Client: The target is a bacterial YheU family protein.

Target sequence: MNGSREESAPPPPVEIPCDELSADALRGVVESFVLREGTDYGDREVPFEAKVEQVLRQLKRGEAQILFDPSTESVDVVVSRPAPRSGRHRGPG

Starting minibinder: PNVIPRVELIEDPDSVTAIATGELRGIEIREVVTVDSDDPEELAYRAYGVALISFRFAVRRLARRLAQ

Folding the sequences together gives this model.
Amino acid sequence: MNGSREESAPPPPVEIPCDELSADALRGVVESFVLREGTDYGDREVPFEAKVEQVLRQLKRGEAQILFDPSTESVDVVVSRPAPRSGRHRGPG
Amino acid sequence: PNVIPRVELIEDPDSVTAIATGELRGIEIREVVTVDSDDPEELAYRAYGVALISFRFAVRRLARRLAQ
Repeated sequence: MNGSREESAPPPPVEIPCDELSADALRGVVESFVLREGTDYGDREVPFEAKVEQVLRQLKRGEAQILFDPSTESVDVVVSRPAPRSGRHRGPG
Repeated sequence: PNVIPRVELIEDPDSVTAIATGELRGIEIREVVTVDSDDPEELAYRAYGVALISFRFAVRRLARRLAQ
């Protein structure tokens, strides 16, 4: 009788379409995300506003998704398709 | 600042309305969001999430105005 305690699974995160947020709220979600990811102090070459604009573009193009976790009440941004990185090896097509 | 809202849900047959309410320095903040979709039973979580996000933002916006 005292063997199993998995009575319910926590609800999964839900996707929030970015067009359901006001422009100000959407920007704030992205700003908070960039601040969390921007703990790398060596990346001072990319301004905060440019990082925010890039994430906004990814969301509007469907390349990223906003996830809300009902159990933690946290908001996160997940990149669905990372941009390809062609560095010094294969820069020219 | 961290202001935790009270959130109320009103579930109608075709929509869910979420109302997030709180206050900062005596000023009431109230965000009302209605999500209407034929999405499944996750509609309430989505409405709740949108309302909570909008509320957190309204708090930040008000705090900036008060701080000048």

Consultant: Every structure here is modelled, and every effect on binding is predicted from those models, not measured.

Client: If the first step is F57->Y in the binder, would you call the result stronger or weaker?

Consultant: Neither; predicted binding is comparable. On the binder's helix, F57 lies against target D24, A25 and G28. Tyrosine keeps A25 and G28, and its hydroxyl finds no steady partner. The start remains the current lead.

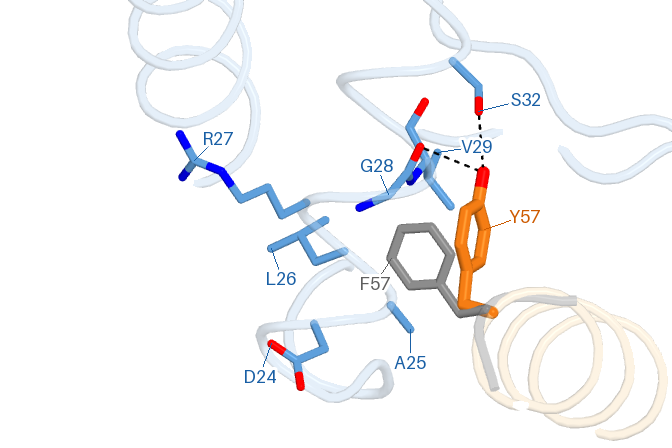
F57->Y near target D24, A25 and G28, with the old side chain gray, the new one orange and target residues blue. The close-ups each come from a single predicted structure, whose polar contacts are dashed; only those that persist from model to model count as bonds in the text.

Client: What happens to binding with Y45->N/L52->N/I53->E?

Consultant: It is predicted to get far weaker. Along the helix, Y45 covers target P11, V14 and P70, L52 meets target F68 and E73, and I53 meets target L21, V29 and V75. The variant has no reliable placement. Polar replacements probably suit this largely hydrophobic surface poorly, though no single mutation can be blamed.

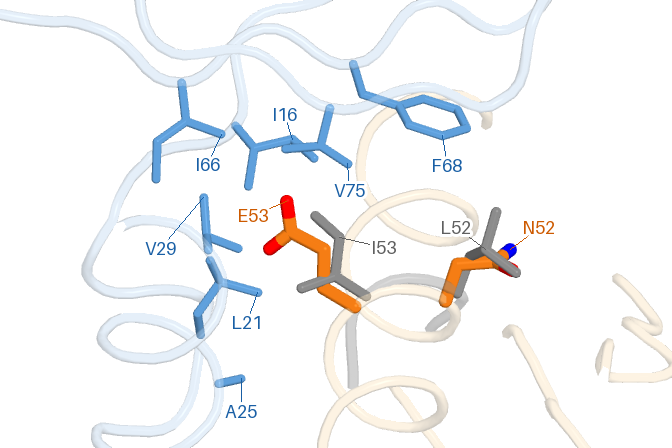
I53->E and L52->N, overlaid on the earlier pose, near target L21, V29, F68 and V75.

Client: Does F57->M show enhanced affinity over the current lead?

Consultant: No, computed affinity is comparable. Methionine still rests on target A25 and G28, suggesting that a flexible hydrophobic chain can stand in for the ring.

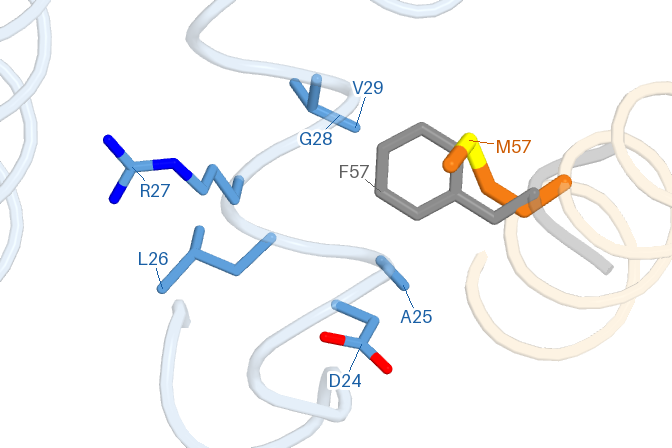
F57->M beside target D24, A25 and G28.

Client: Before I order V35->K/G49->E/L52->H, does it hurt binding?

Consultant: Yes, predicted binding suffers badly, with no dependable pose. Binder V35, on a strand, touches target E20, while G49 grazes target I16 and F68. Glutamate there may force charge into a tight hydrophobic space, and histidine may replace leucine poorly against target F68.

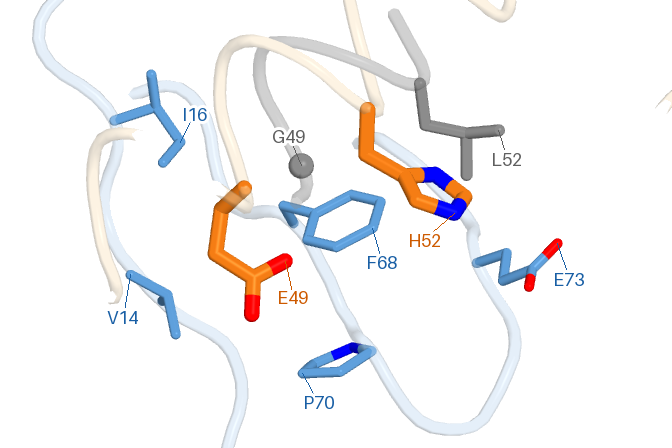
G49->E and L52->H near target I16, F68 and E73.

Client: If we introduce V50->I, should the binder improve?

Consultant: No, expect no meaningful change. Both side chains reach from the helix to target I16, E20 and L21. The extra carbon seems tolerated, although binder R46 loses its packing against target E20.

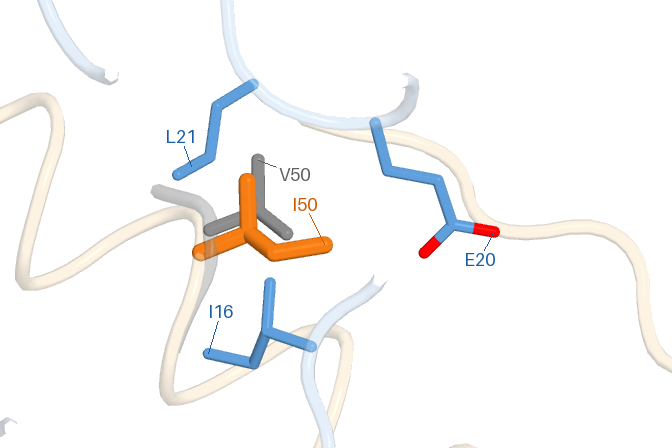
V50->I beside target I16, E20 and L21.

Client: Predict the consequence of R60->N for target engagement.

Consultant: Probably no change. R60 only brushes target G28 and S32, so asparagine's lack of steady contact seems to cost little. Elsewhere, binder R56 gains a salt bridge to target E73.

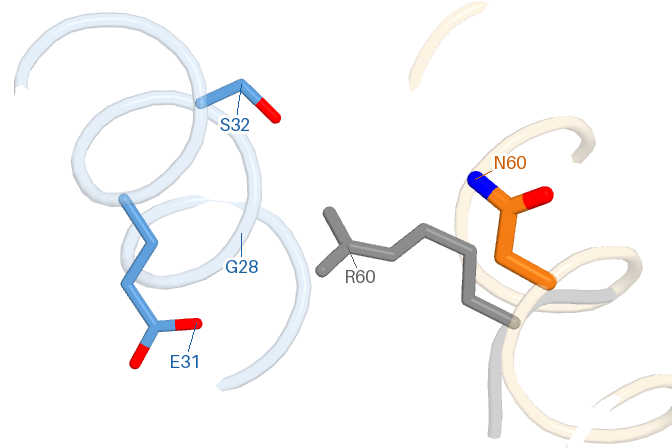
R60->N near target G28, E31 and S32.

Client: Would Y45->S/R46->Y/R60->K make a stronger or weaker binder?

Consultant: Weaker, by prediction. Serine keeps target V14 but loses both prolines. Tyrosine at 46 retains arginine's packing on target I16, P17 and E20, but trades the E20 salt bridge for a hydrogen bond. Binder E42 and V50 also lose contacts. Together these losses apparently outweigh K60's new hydrogen bond to target S32.

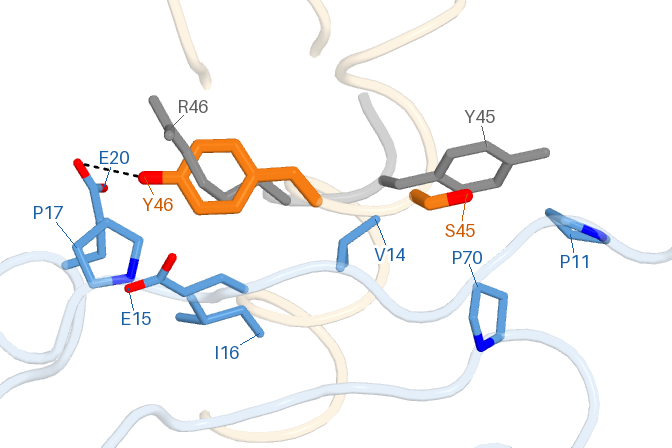
R46->Y and Y45->S near target P11, V14, E20 and P70.

Client: What happens if we go with Y45->W/G49->F/L52->G?

Consultant: Modelled binding gets weaker, and the pose shifts. F49 now meets target F68, but W45 and G52 hold no steady contact, and binder Y48 leaves that target ring. New hydrogen bonds from binder E31 and S54 to target S22 apparently fail to compensate.

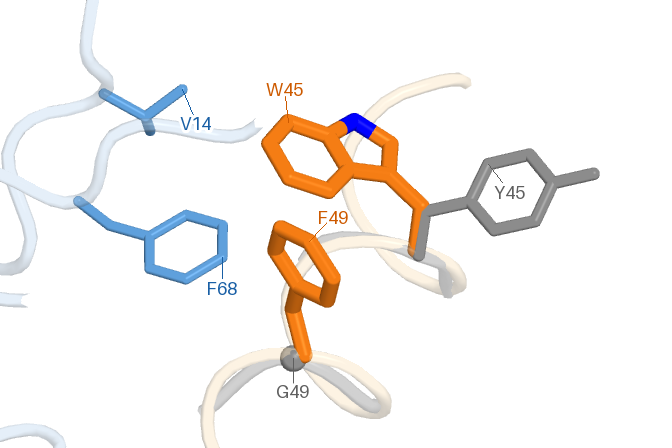
Y45->W and G49->F near target V14 and F68, with the old binder overlaid on the new pose.

Client: Does V50->Y enhance affinity?

Consultant: No, predicted affinity is greatly diminished, and no convincing pose emerges. The space among target I16, E20 and L21 accepts valine or isoleucine but is probably too small for tyrosine.

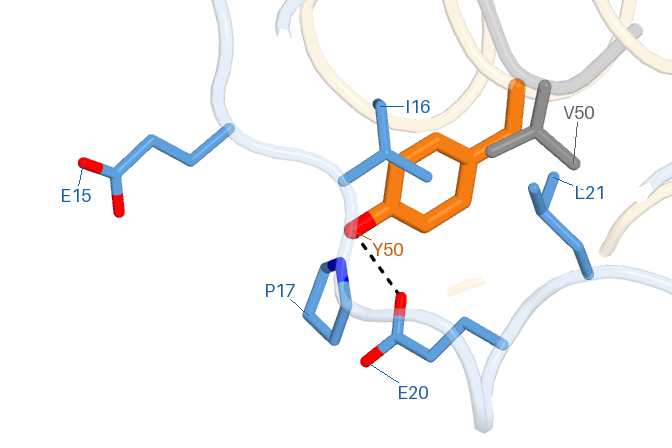
V50->Y beside target I16, E20 and L21.

Client: Before R46->H/I53->V/F57->L goes on the order sheet, does it hurt?

Consultant: Yes, computed binding suffers severely. Histidine is unlikely to preserve arginine's salt bridge to target E20, and the smaller residues at 53 and 57 offer less hydrophobic surface. That is inference, since the variant cannot be placed with confidence.

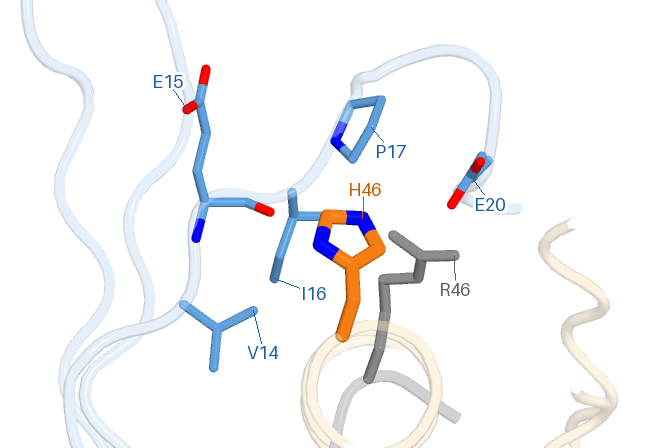
R46->H near target I16, P17 and E20.

Client: Should we expect improvement from R56->L?

Consultant: No, expect a decline. Arginine reaches from the helix to hydrogen-bond with the backbone of target E73. Leucine's side chain cannot donate that bond and finds no lasting contact, which likely explains the loss.

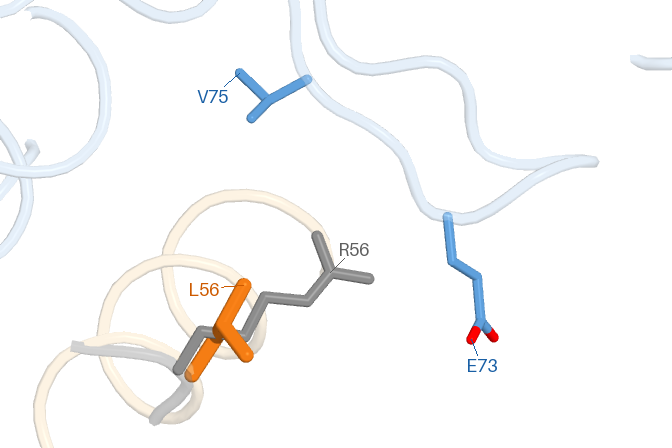
R56->L near target E73 and V75.

Client: Predict what S54->Q does to engagement.

Consultant: Probably stronger engagement, and this becomes the current lead. Serine at this helix position has no steady target contact. Glutamine hydrogen-bonds to the backbone of target S22 and leans on target A25, so its longer reach appears useful.

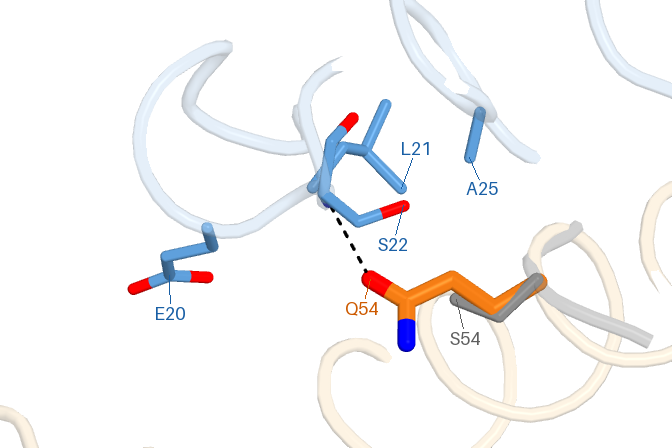
S54->Q beside target S22 and A25.

Client: With Q54->T next, is the result stronger or weaker?

Consultant: Weaker in the prediction, so glutamine stays. Threonine loses the bond to target S22 and only skims target L21 and A25. Like serine, it seems too short in this pose.

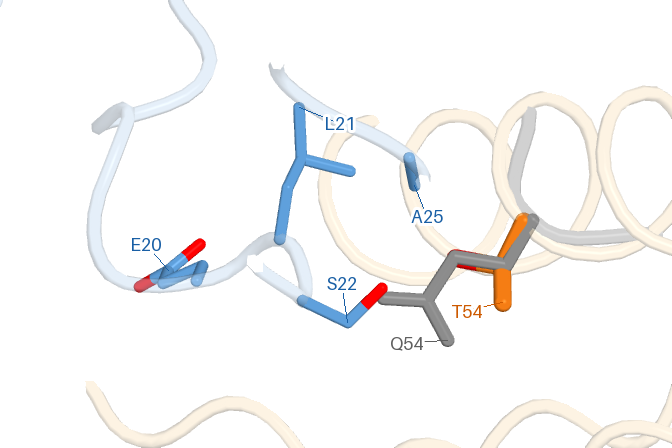
Q54->T beside target L21, S22 and A25.

Client: What happens to binding with V7->I/Q54->N/F57->Y?

Consultant: It is predicted to improve, and all three mutations carry forward. N54 keeps the backbone bond to target S22, adds one to its side chain, and nestles against target L21 and S22. Y57 still covers target A25 and G28, now hydrogen-bonding to that glycine's backbone. Strand position 7 has no steady target contact either way. F57->Y alone is neutral in the starting design, but this step cannot apportion credit.

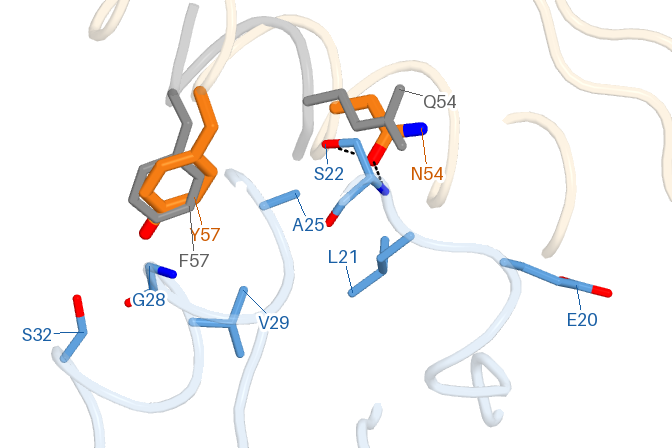
F57->Y and Q54->N near target L21, S22, A25 and G28.

Client: Does S37->G show enhanced affinity over the current lead?

Consultant: Yes, predicted affinity is enhanced, so the glycine is kept. Neither residue at this loop position steadily touches the target, and binder R46 loses contact with target P17. The contacts do not explain the gain.

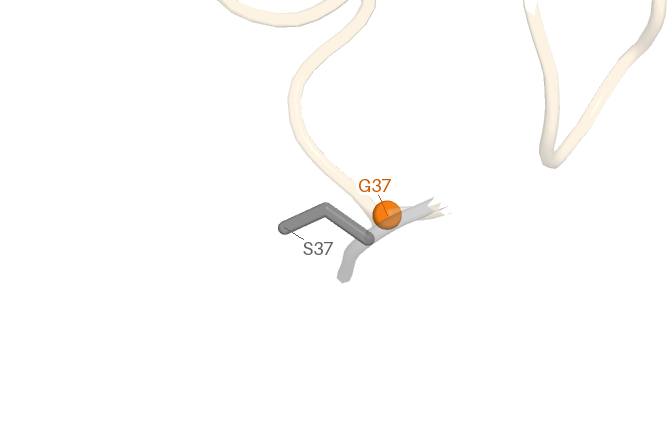
S37->G, with no target residue close enough to be drawn.

Client: Before I order Y45->R, does it hurt binding?

Consultant: No, it is predicted to be essentially neutral, and tyrosine stays. Arginine keeps target V14 and P70 and swaps target P11 for P12, whose backbone it hydrogen-bonds. Binder E42 also picks up target V14. Arginine's long chain plausibly replaces much of the ring's packing.

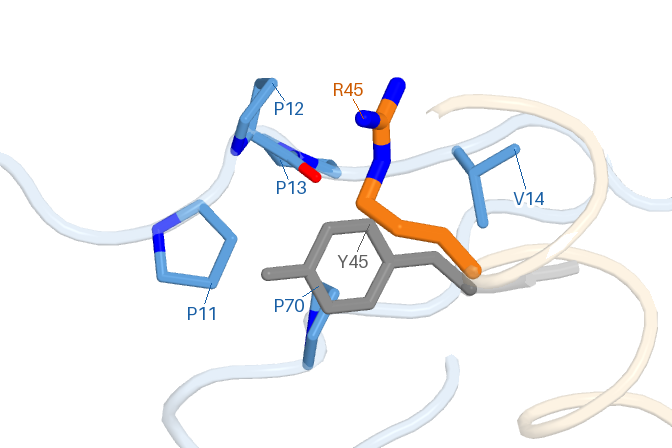
Y45->R near target P11, P12, V14 and P70.

Client: If we introduce V50->K/Y57->V/R61->H, should the binder improve?

Consultant: No, expect a large decline. K50 gains a salt bridge to target E20 but leaves target L21. V57 loses tyrosine's packing on target G28 and V29 and its hydrogen bonds to target G28 and S32. H61 still touches target D24 but lacks arginine's salt bridge, and binder N54 lets go of target S22. Any of these losses may contribute.

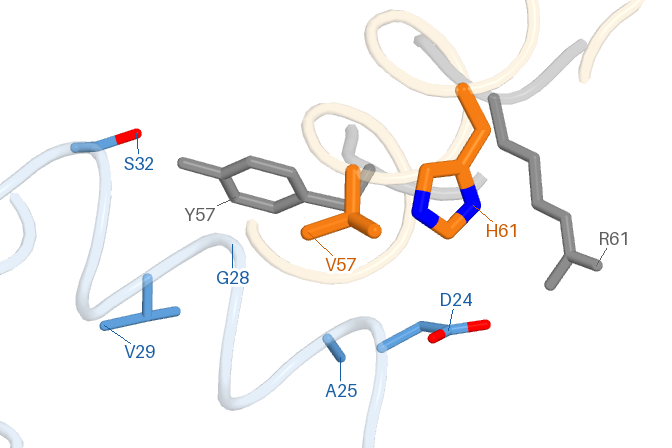
Y57->V and R61->H near target D24, G28 and S32.

Client: Predict the consequence of E41->V/Y57->F/R61->K.

Consultant: Probably no change in engagement, so the current lead stands. Helix position 41 has no steady target contact before or after. Phenylalanine loses tyrosine's hydrogen bonds but still covers target A25, G28 and V29, while lysine preserves the salt bridge to target D24. The ring may matter more than its hydroxyl.

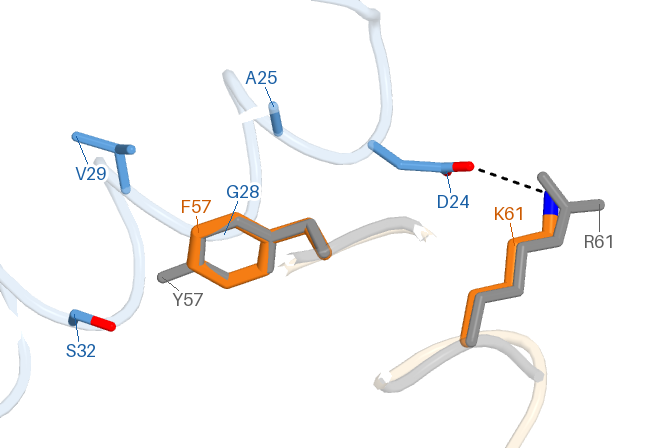
Y57->F and R61->K near target D24, A25, G28 and V29.

Client: Would V50->I make the current lead stronger or weaker?

Consultant: Neither; modelled binding is again comparable, and valine stays. Both residues sit against target I16, E20 and L21.

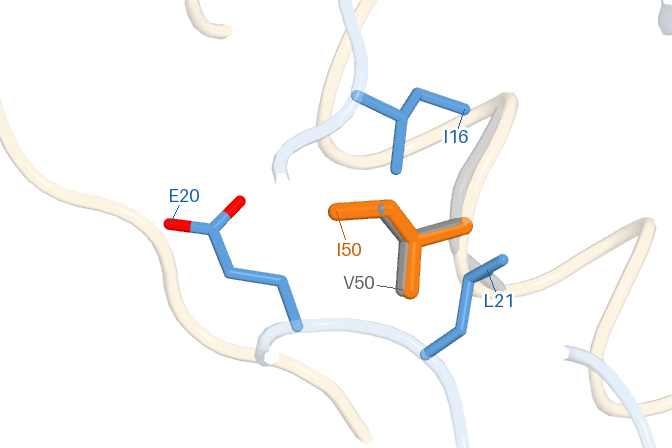
V50->I near target I16, E20 and L21.

Client: Which design is best overall?

Consultant: The one carrying V7->I/S37->G/S54->N/F57->Y. Its interface is confidently modelled, and it is predicted to bind far better than the start.

Final sequence: PNVIPRIELIEDPDSVTAIATGELRGIEIREVVTVDGDDPEELAYRAYGVALINFRYAVRRLARRLAQ

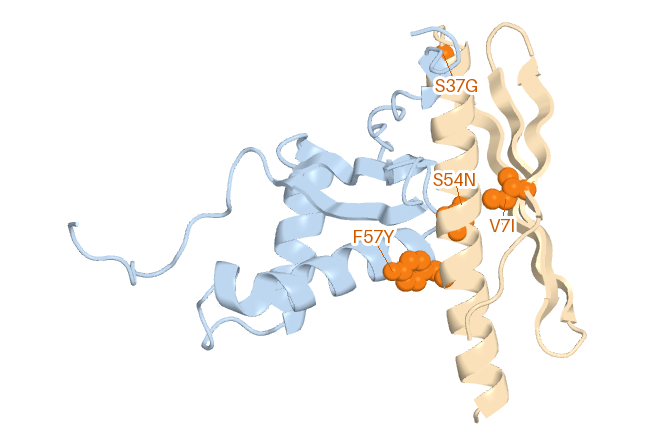
The final complex, with the target pale blue, the binder pale orange and side chains that differ from the start as orange spheres.

Client: What does this target want from a binder?

Consultant: The predictions favor a helix with a hydrophobic middle: Y48 and L52 against target F68, I53 against target L21 and V75, and valine or isoleucine at 50. They also favor a long or aromatic side chain at 45 beside target V14 and P70, and tyrosine, phenylalanine or methionine at 57 over target A25 and G28.

Around that middle, they favor an amide at 54 for target S22, arginine at 56 for the backbone of target E73, and positive charges at 46 and 61 for target E20 and D24. Glycine at 37 helps for unclear reasons.

They disfavor tyrosine at 50, serine or threonine at 54, and leucine at 56. Enlarging G49, making 52 and 53 polar, or removing those salt bridges also looks risky, though that evidence comes only from combined mutations.